Designing a minibinder against a metal-dependent phosphohydrolase

Target phosphohydrolase: MQHLDHAIQIALEAHEGQADKTDRPYFEHCQRVALLVSGDETRTVAYLHDVAEKGNGWTLDRLREEGFPPAIISAVDALTRRPDEADDDFVRRAASNPLALPVKQADLEDNLRQAEQAGKNTEKYQSGLDLLRDLRSGQ

Starting binder: MSARSEIIEQLQRLGNVFIRLRRRRGRGGDSFFSERAYELYKSLVSYFKSLFKKEFGDDNSDFEKFERQLREKLSR

Folding the sequences together gives this model.
């Protein structure tokens, strides 16, 4: 799919020079998240999920200008933390978007793995995963 | 499409993006971005290889053939 290749390119450029919790290139996190989800549309969102939040020079408006469909932009927006947003509110907002939900779960799973490997606090990520499980199991 | 084919397809897609970036955004010869991109590519190939081995065992012949072909294209 043409959008998926485009998302990979943008994520590589946007995260250049950025590191994850284990001091590895941030794009490696994006690639792991993309492999934890299924389907080209969901994988497109996975590659883009932190571009508007952490990508140098990237905004949701810029992603729209690149030609991504509204459904993808909406999902990336749902995965972009807002100022002063509590962790639980962010997880609930991401979970309300069908494309964002599997990406948020994969993101939390990969961050949990990173935190474990780095010897860092895991409670935030485990709590987010617990909340997603509760929301999916019928509340 | 099998999980084996999906891993190879995703590495293929990633490799094609790296080739396009090298062709479009090269800053002449040995630019710092080109070196960083190649190092990232190598680490990602290692990750895909470990996934392939975990899922399908030690017979990596299809993976090794593809990775060798892509590495040759990126080295030119």
């Amino acid at each position: 799919m043409q959008h998926l290749d485009h998302a990979i390119q943008i994520a590589l450029e946007a995260h250049e020079g950025q590191a994850d919790k284990t001091d590895r290139p941030y794009f490696e996190h994006c690639q792991r998240v993309a492999l934890l989800v299924s389907g080209d549309e969901t994988r497109t969102v996975a590659y883009l999920h932190d571009v508007a939040e952490k990508g140098n020079g990237w905004t949701l408006d810029r992603l729209r200008e690149e030609g991504f469909p509204p459904a993808i932009i909406s999902a990336v927006d749902a995965l972009t933390r807002r100022p002063d947003e509590a962790d639980d509110d962010f997880v609930r907002r991401a979970a309300s978007n069908p494309l964002a939900l599997p990406v948020k779960q994969a993101d939390l799973e990969d961050n949990l793995r990173q935190a474990e490997q780095a010897g860092k606090n895991t409670e935030k990520y485990q709590s987010g995963l617990d909340l997603l499980r509760d929301l999916r199991s019928g509340q | 499409m099998s999980a084996r084919s999906e891993i190879i397809e995703q590495l293929q897609r990633l490799g094609n993006v790296f080739i396009r970036l090298r062709r479009r955004r090269g800053r002449g010869g040995d630019s710092f971005f080109s070196e960083r991109a190649y190092e990232l590519y190598k680490s990602l190939v290692s990750y895909f290889k470990s996934l392939f081995k975990k899922e399908f065992g030690d017979d990596n012949s299809d993976f090794e053939k593809f990775e060798r072909q892509l590495r040759e294209k990126l080295s030119r």

Every structure and binding outcome described here is a computational prediction, not a measurement.

1. The I7->R and R22->I substitutions are predicted to reduce affinity sharply relative to the starting binder, which remains the template for further changes. Neither helix 1 position has a steady target contact beforehand, and the variant cannot be placed reliably, so contacts do not explain the loss.

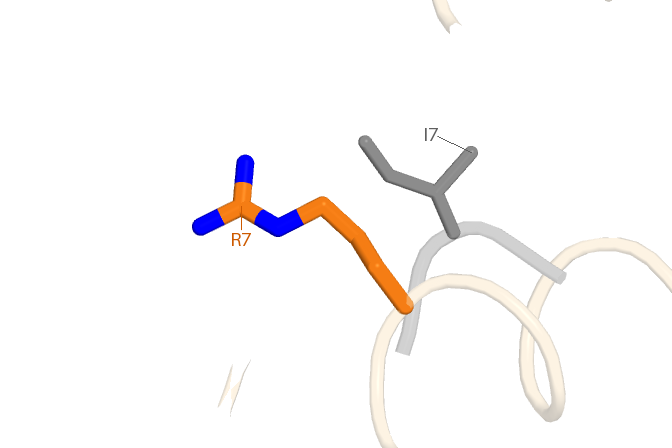
I7->R laid onto the template's pose, with the old side chain gray and the new one orange; target residues, blue in the close-ups, are too distant to appear here. Dashes in these pictures mark polar contacts in a single prediction; some don't hold up in repeat predictions, and the text doesn't count them.

2. The S43->D and F48->I changes seem to hurt predicted binding badly. On helix 2, S43 hydrogen-bonds to target E28, and F48 rests against target Q31 and L35. The variant has no dependable pose. Aspartate may repel E28, and isoleucine may cover less surface than the ring.

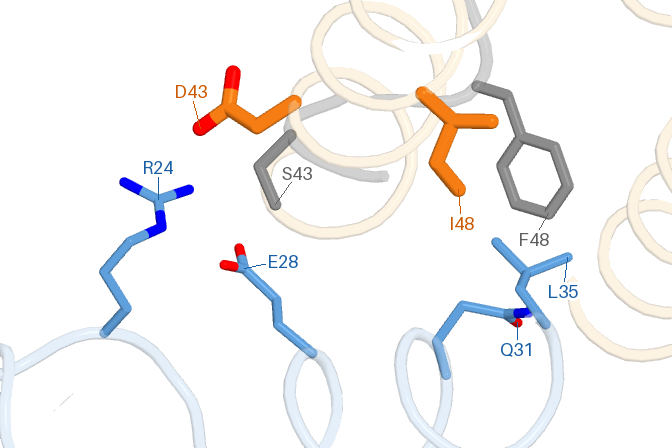
F48->I and S43->D with target R24, E28, Q31 and L35.

3. Here's what I7->R and R24->K do to this binder: they raise predicted affinity, and the variant becomes the template. R7 now lies near target R43, a like charge, while K24 only grazes target Q9, as the arginine did. Neither explains the gain, but the tolerance of R7 casts suspicion on R22->I in variant 1.

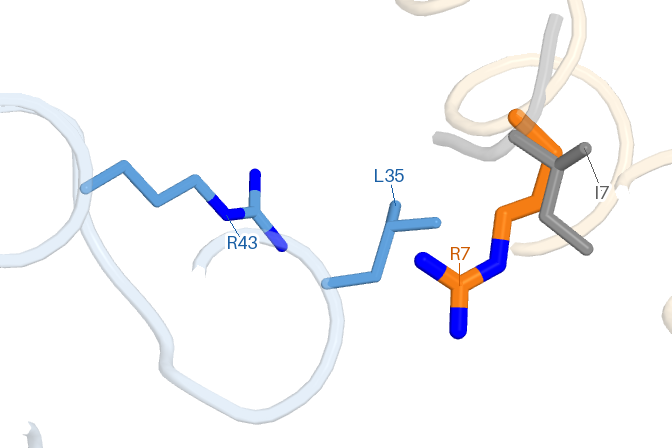
I7->R with target L35 and R43.

4. Think of Q10->H with R13->I as a large downgrade to predicted binding. Binder Q10 only brushes target L35 and R43, whereas H10 contacts A34, L35, R43 and Y47 and hydrogen-bonds to the last two. Binder R13 lies against target L4 and I8 and forms a salt bridge with D5; isoleucine touches M1, L4 and D5 but cannot pair charges. Binder R25 also loses its bridge to target E16. The lost bridges may outweigh the new contacts.

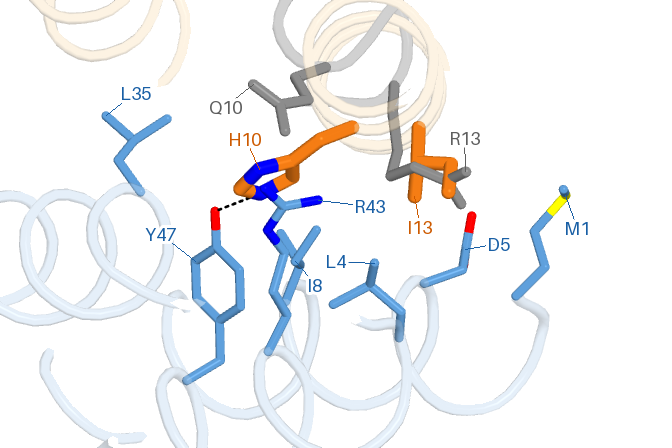
R13->I and Q10->H with target M1, L4, D5, I8, L35, R43 and Y47.

5. The R13->I and Y47->S substitutions reduce predicted affinity. I13 gives up the bridge to target D5 and reaches only M1. On helix 2, serine loses the tyrosine's packing against target R32 and L35. Binder S43 gains a hydrogen bond to target R24, but binder R25 and R36 both lose bridges to target E16, suggesting a shifted pose.

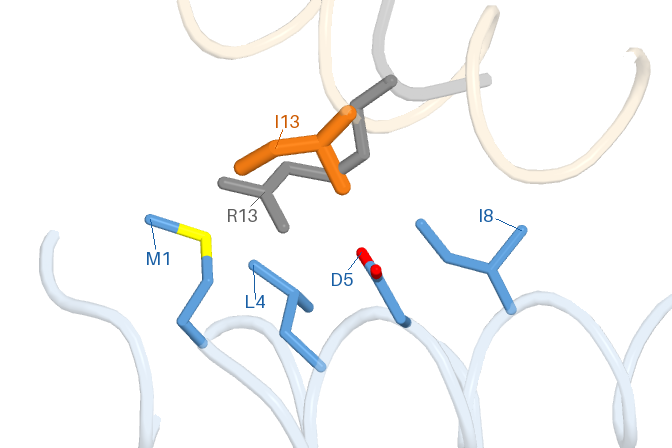
R13->I with target M1, L4, D5 and I8.

6. The R13->I and Y38->R changes seem to hurt predicted binding severely. No reliable pose emerges. Binder Y38 has no lasting target contact to lose, so removing the charge that pairs with target D5 is the more obvious suspect.

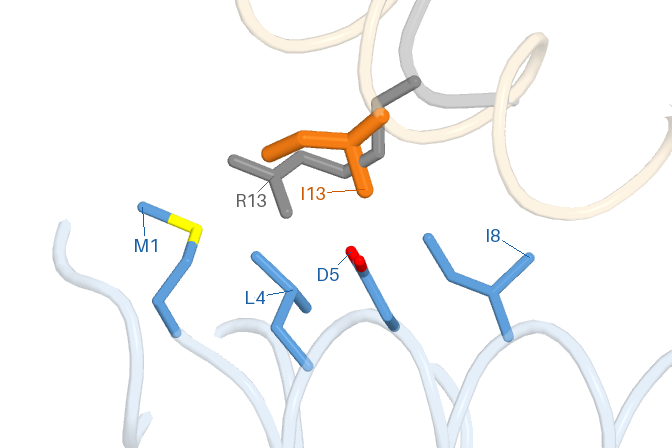
R13->I with target M1, L4, D5 and I8.

7. Here's what L44->A and Y47->S do: they lower predicted affinity greatly. Binder L44 sits against target F27, E28 and Q31, and binder Y47 against R32 and L35. The variant's placement is uncertain. Shrinking both may leave helix 2 too little grip in this template.

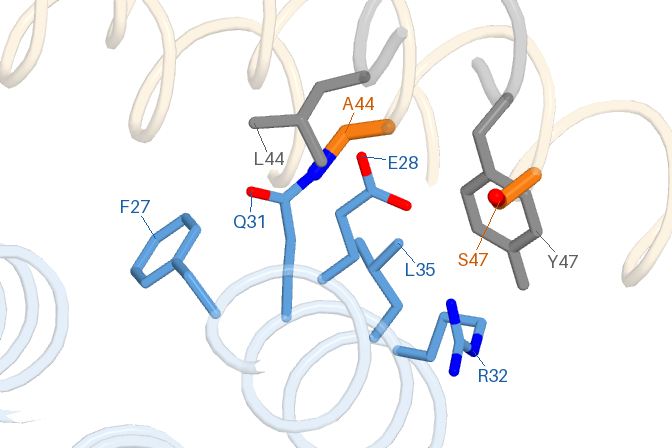
L44->A and Y47->S with target F27, E28, Q31, R32 and L35.

8. Think of L14->D with R36->H as a major downgrade to expected binding. Binder L14 meets target F27, and binder R36 forms a salt bridge with target E16. No convincing complex is found. Burying aspartate beside an aromatic ring is probably costly, and the shorter, mostly neutral histidine is a poor partner for glutamate.

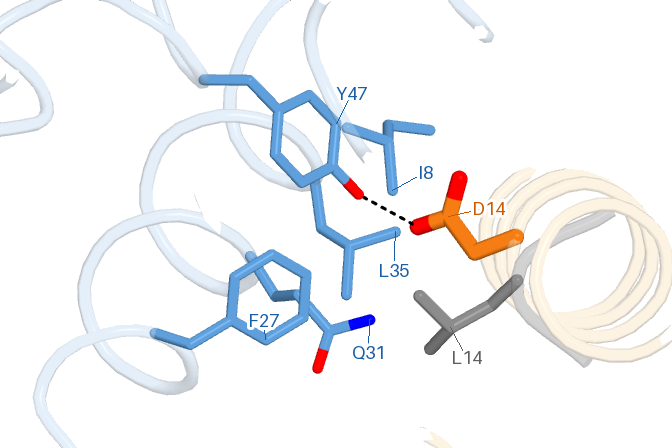
L14->D with target I8, F27, Q31, L35 and Y47.

9. The V17->R and L40->G substitutions are predicted to reduce affinity steeply. Binder V17 fits against target D5, I8 and Q9, while binder L40 covers P25, F27 and E28. The variant finds no settled pose. Arginine may crowd the valine's site, and glycine both removes a hydrophobic side chain and tends to loosen a helix.

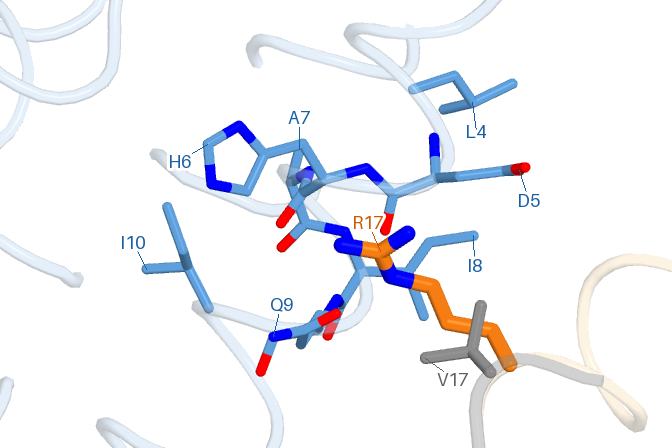
V17->R laid onto the template's pose, with target residues L4 through I10.

10. The Q10->H and L44->A changes seem to help predicted binding greatly, and the variant becomes the template. In place of glutamine's glancing contacts, H10 packs against target L4, R43 and Y47 and hydrogen-bonds to that tyrosine. A44 keeps only target Q31 of the leucine's three partners. Binder E6 and R7 gain hydrogen bonds to the target backbone at G39 and V37, respectively, while binder R13, V17 and L21 each lose a contact. Histidine's ability to both pack and hydrogen-bond may suit this partly polar site, and alanine may let the helices settle differently; their contributions cannot be separated.

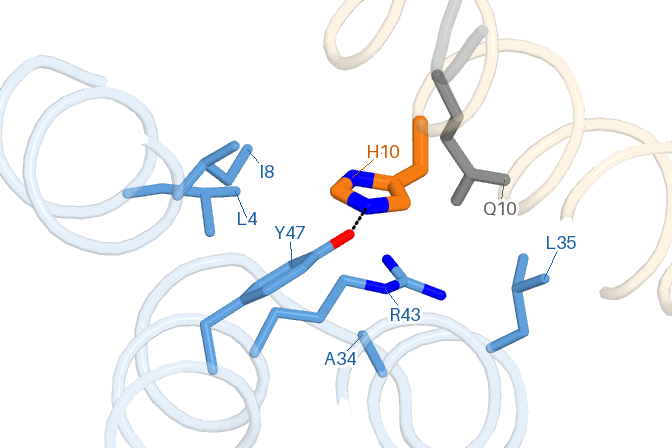
Q10->H with target L4, I8, A34, L35, R43 and Y47.

11. Here's what E39->R and Y47->S do: they raise predicted affinity, making this variant the template. Binder position 39 has no steady target contact with either side chain. S47 keeps target R32 but releases L35 and L36; binder F48 now meets L35, and binder F52 meets both leucines. Binder R7 loses its packing against target L35 and its bond to V37. The phenylalanines may compensate for the tyrosine. A44 and S47 fare badly together in variant 7, so their effect appears to depend on other positions, such as binder 10 and 39.

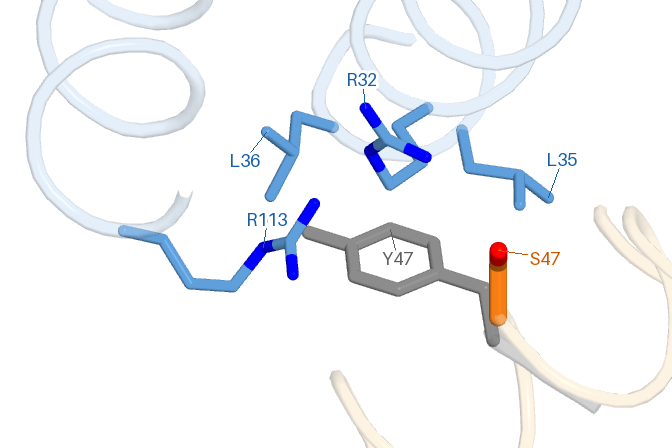
Y47->S with target R32, L35, L36 and R113.

12. Think of Y38->R with L40->R as a steep downgrade to predicted binding. Binder Y38 makes no steady target contact, but L40 lies against target F27 and hydrogen-bonds to Q31 through backbone. The variant cannot be positioned with confidence. A long, charged side chain probably suits the F27 patch poorly.

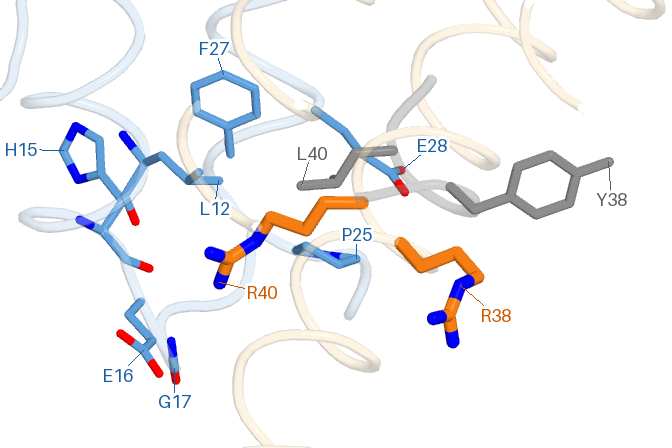
L40->R and Y38->R laid onto the template's pose, with target residues including E16, P25, F27 and E28.

13. The A3->L and L40->R substitutions greatly reduce predicted affinity. Again there is no trustworthy pose. Binder A3, near the start of helix 1, has no regular target partner, which points toward the loss of leucine against target F27.

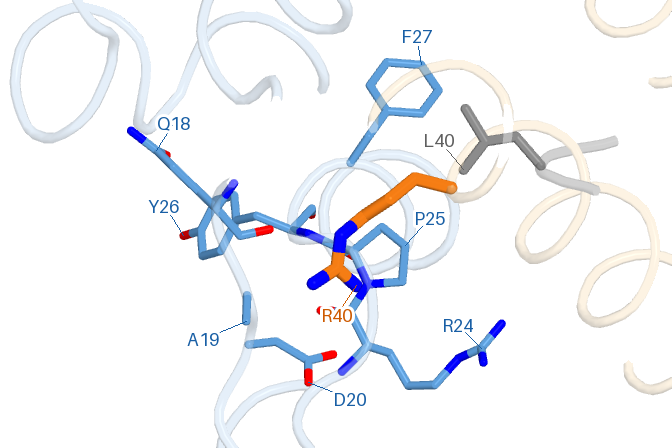
L40->R laid onto the template's pose, with target residues including R24, P25, Y26 and F27.

14. The L40->R and S61->D changes seem to hurt modelled binding heavily. The pose is unresolved, and binder S61, on helix 3, has no steady target contact to lose. Similar losses with different accompanying changes implicate arginine at binder position 40.

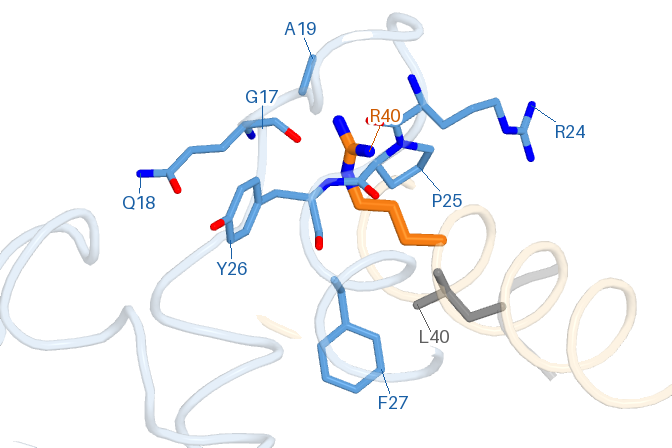
L40->R laid onto the template's pose, with target residues including Q18, R24, P25 and F27.

15. Here's what R13->I and L40->R do: they lower predicted affinity drastically. In this template, binder R13 bridges to both target D5 and D40; isoleucine touches L4 and D5 but makes neither bridge. Binder R40 holds no steady contact, abandoning target F27 and Q31. Binder H10 and A44 gain contacts while L11, L21 and S47 lose some. Either change could account for the drop.

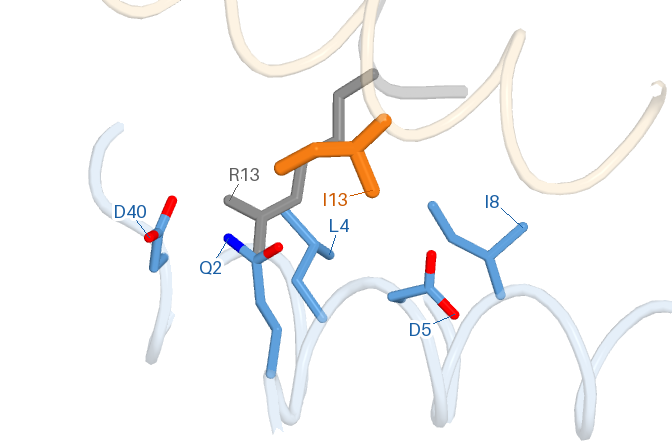
R13->I with target Q2, L4, D5, I8 and D40.

16. Think of R13->I with D30->E as a large downgrade to computed binding. I13 again stays against target L4 and D5 without either salt bridge, and new contacts from binder E6 and H10 come with losses at L11, L21 and S47. D30->E is a conservative change with no steady target contact before or after, so this is the clearest hint that binder position 13 needs its charge.

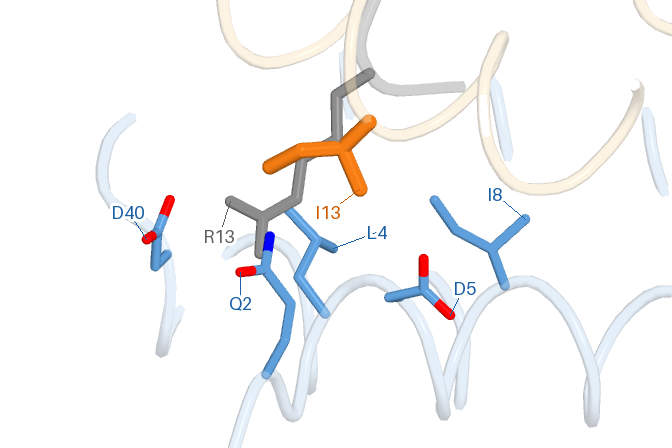
R13->I with target Q2, L4, D5, I8 and D40.

17. The K49->R and L51->V substitutions are expected to reduce affinity sharply. Binder K49 has no lasting target contact, while L51, at the end of helix 2, rests on target L36. The variant has no reliable placement. Valine is shorter and less favorable in a helix, so it may fail to maintain that contact.

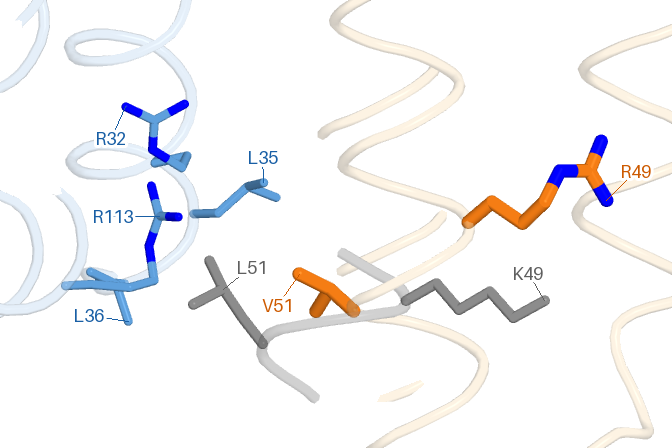
L51->V and K49->R laid onto the template's pose, with target R32, L35, L36 and R113.

18. The L40->R and L51->V changes seem to hurt predicted binding badly. They replace the helix 2 leucines that meet target F27 and L36, and no credible pose results. Since L40->R is already suspect, this says little more about valine.

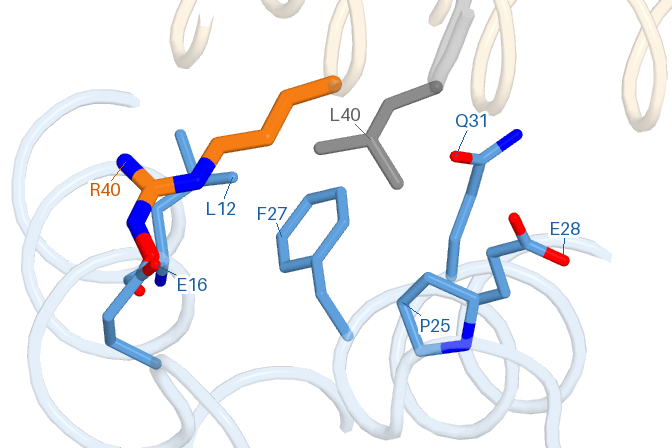
L40->R with target L12, E16, P25, F27, E28 and Q31.

19. Here's what V17->I and F48->M do: they lower predicted affinity greatly. Yet binder I17 keeps valine's partners, target D5 and I8, and binder M48 still meets target L35. The contacts do not explain the loss, though side-chain shape may matter.

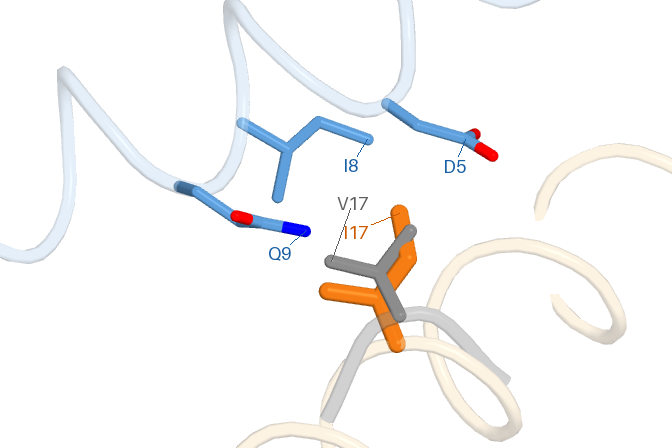
V17->I with target D5, I8 and Q9.

The best design overall is variant 11, carrying I7->R, Q10->H, R24->K, E39->R, L44->A and Y47->S. It is predicted to bind far better than the starting binder, with a confidently modelled interface.

Final binder: MSARSERIEHLQRLGNVFIRLRRKRGRGGDSFFSERAYRLYKSAVSSFKSLFKKEFGDDNSDFEKFERQLREKLSR

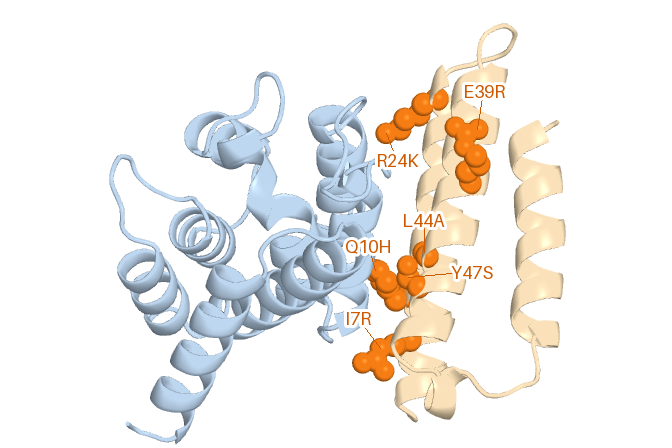
The final complex, with the target pale blue, the binder pale orange and side chains that differ from the start as orange spheres.

The predictions favor two binder helices that cover the target's hydrophobic patches and pair with the charges around them. On helix 1, that means histidine at 10 against target L4, R43 and Y47, arginine at 13 for target D5 and D40, and hydrophobic L14, V17 and F18 over target I8, L12 and F27. Binder E6 and R20 add salt bridges to target R43 and D5, respectively.

On helix 2, the predictions favor R36 for target E16, leucine at 40 against target F27, and a small hydrogen-bonding residue at 43 for target E28. Binder F48, L51 and the adjoining loop's F52 cover target L35 and L36. Small residues at binder 44 and 47 are favored only in the context of the other retained changes.

Every variant with isoleucine at binder 13, or arginine or glycine at 40, is predicted to bind worse. The predictions also argue against aspartate at 14 or 43, and for caution with even similar hydrophobic replacements at 17, 48 and 51. All changes come in pairs, so these single-position preferences are inferences.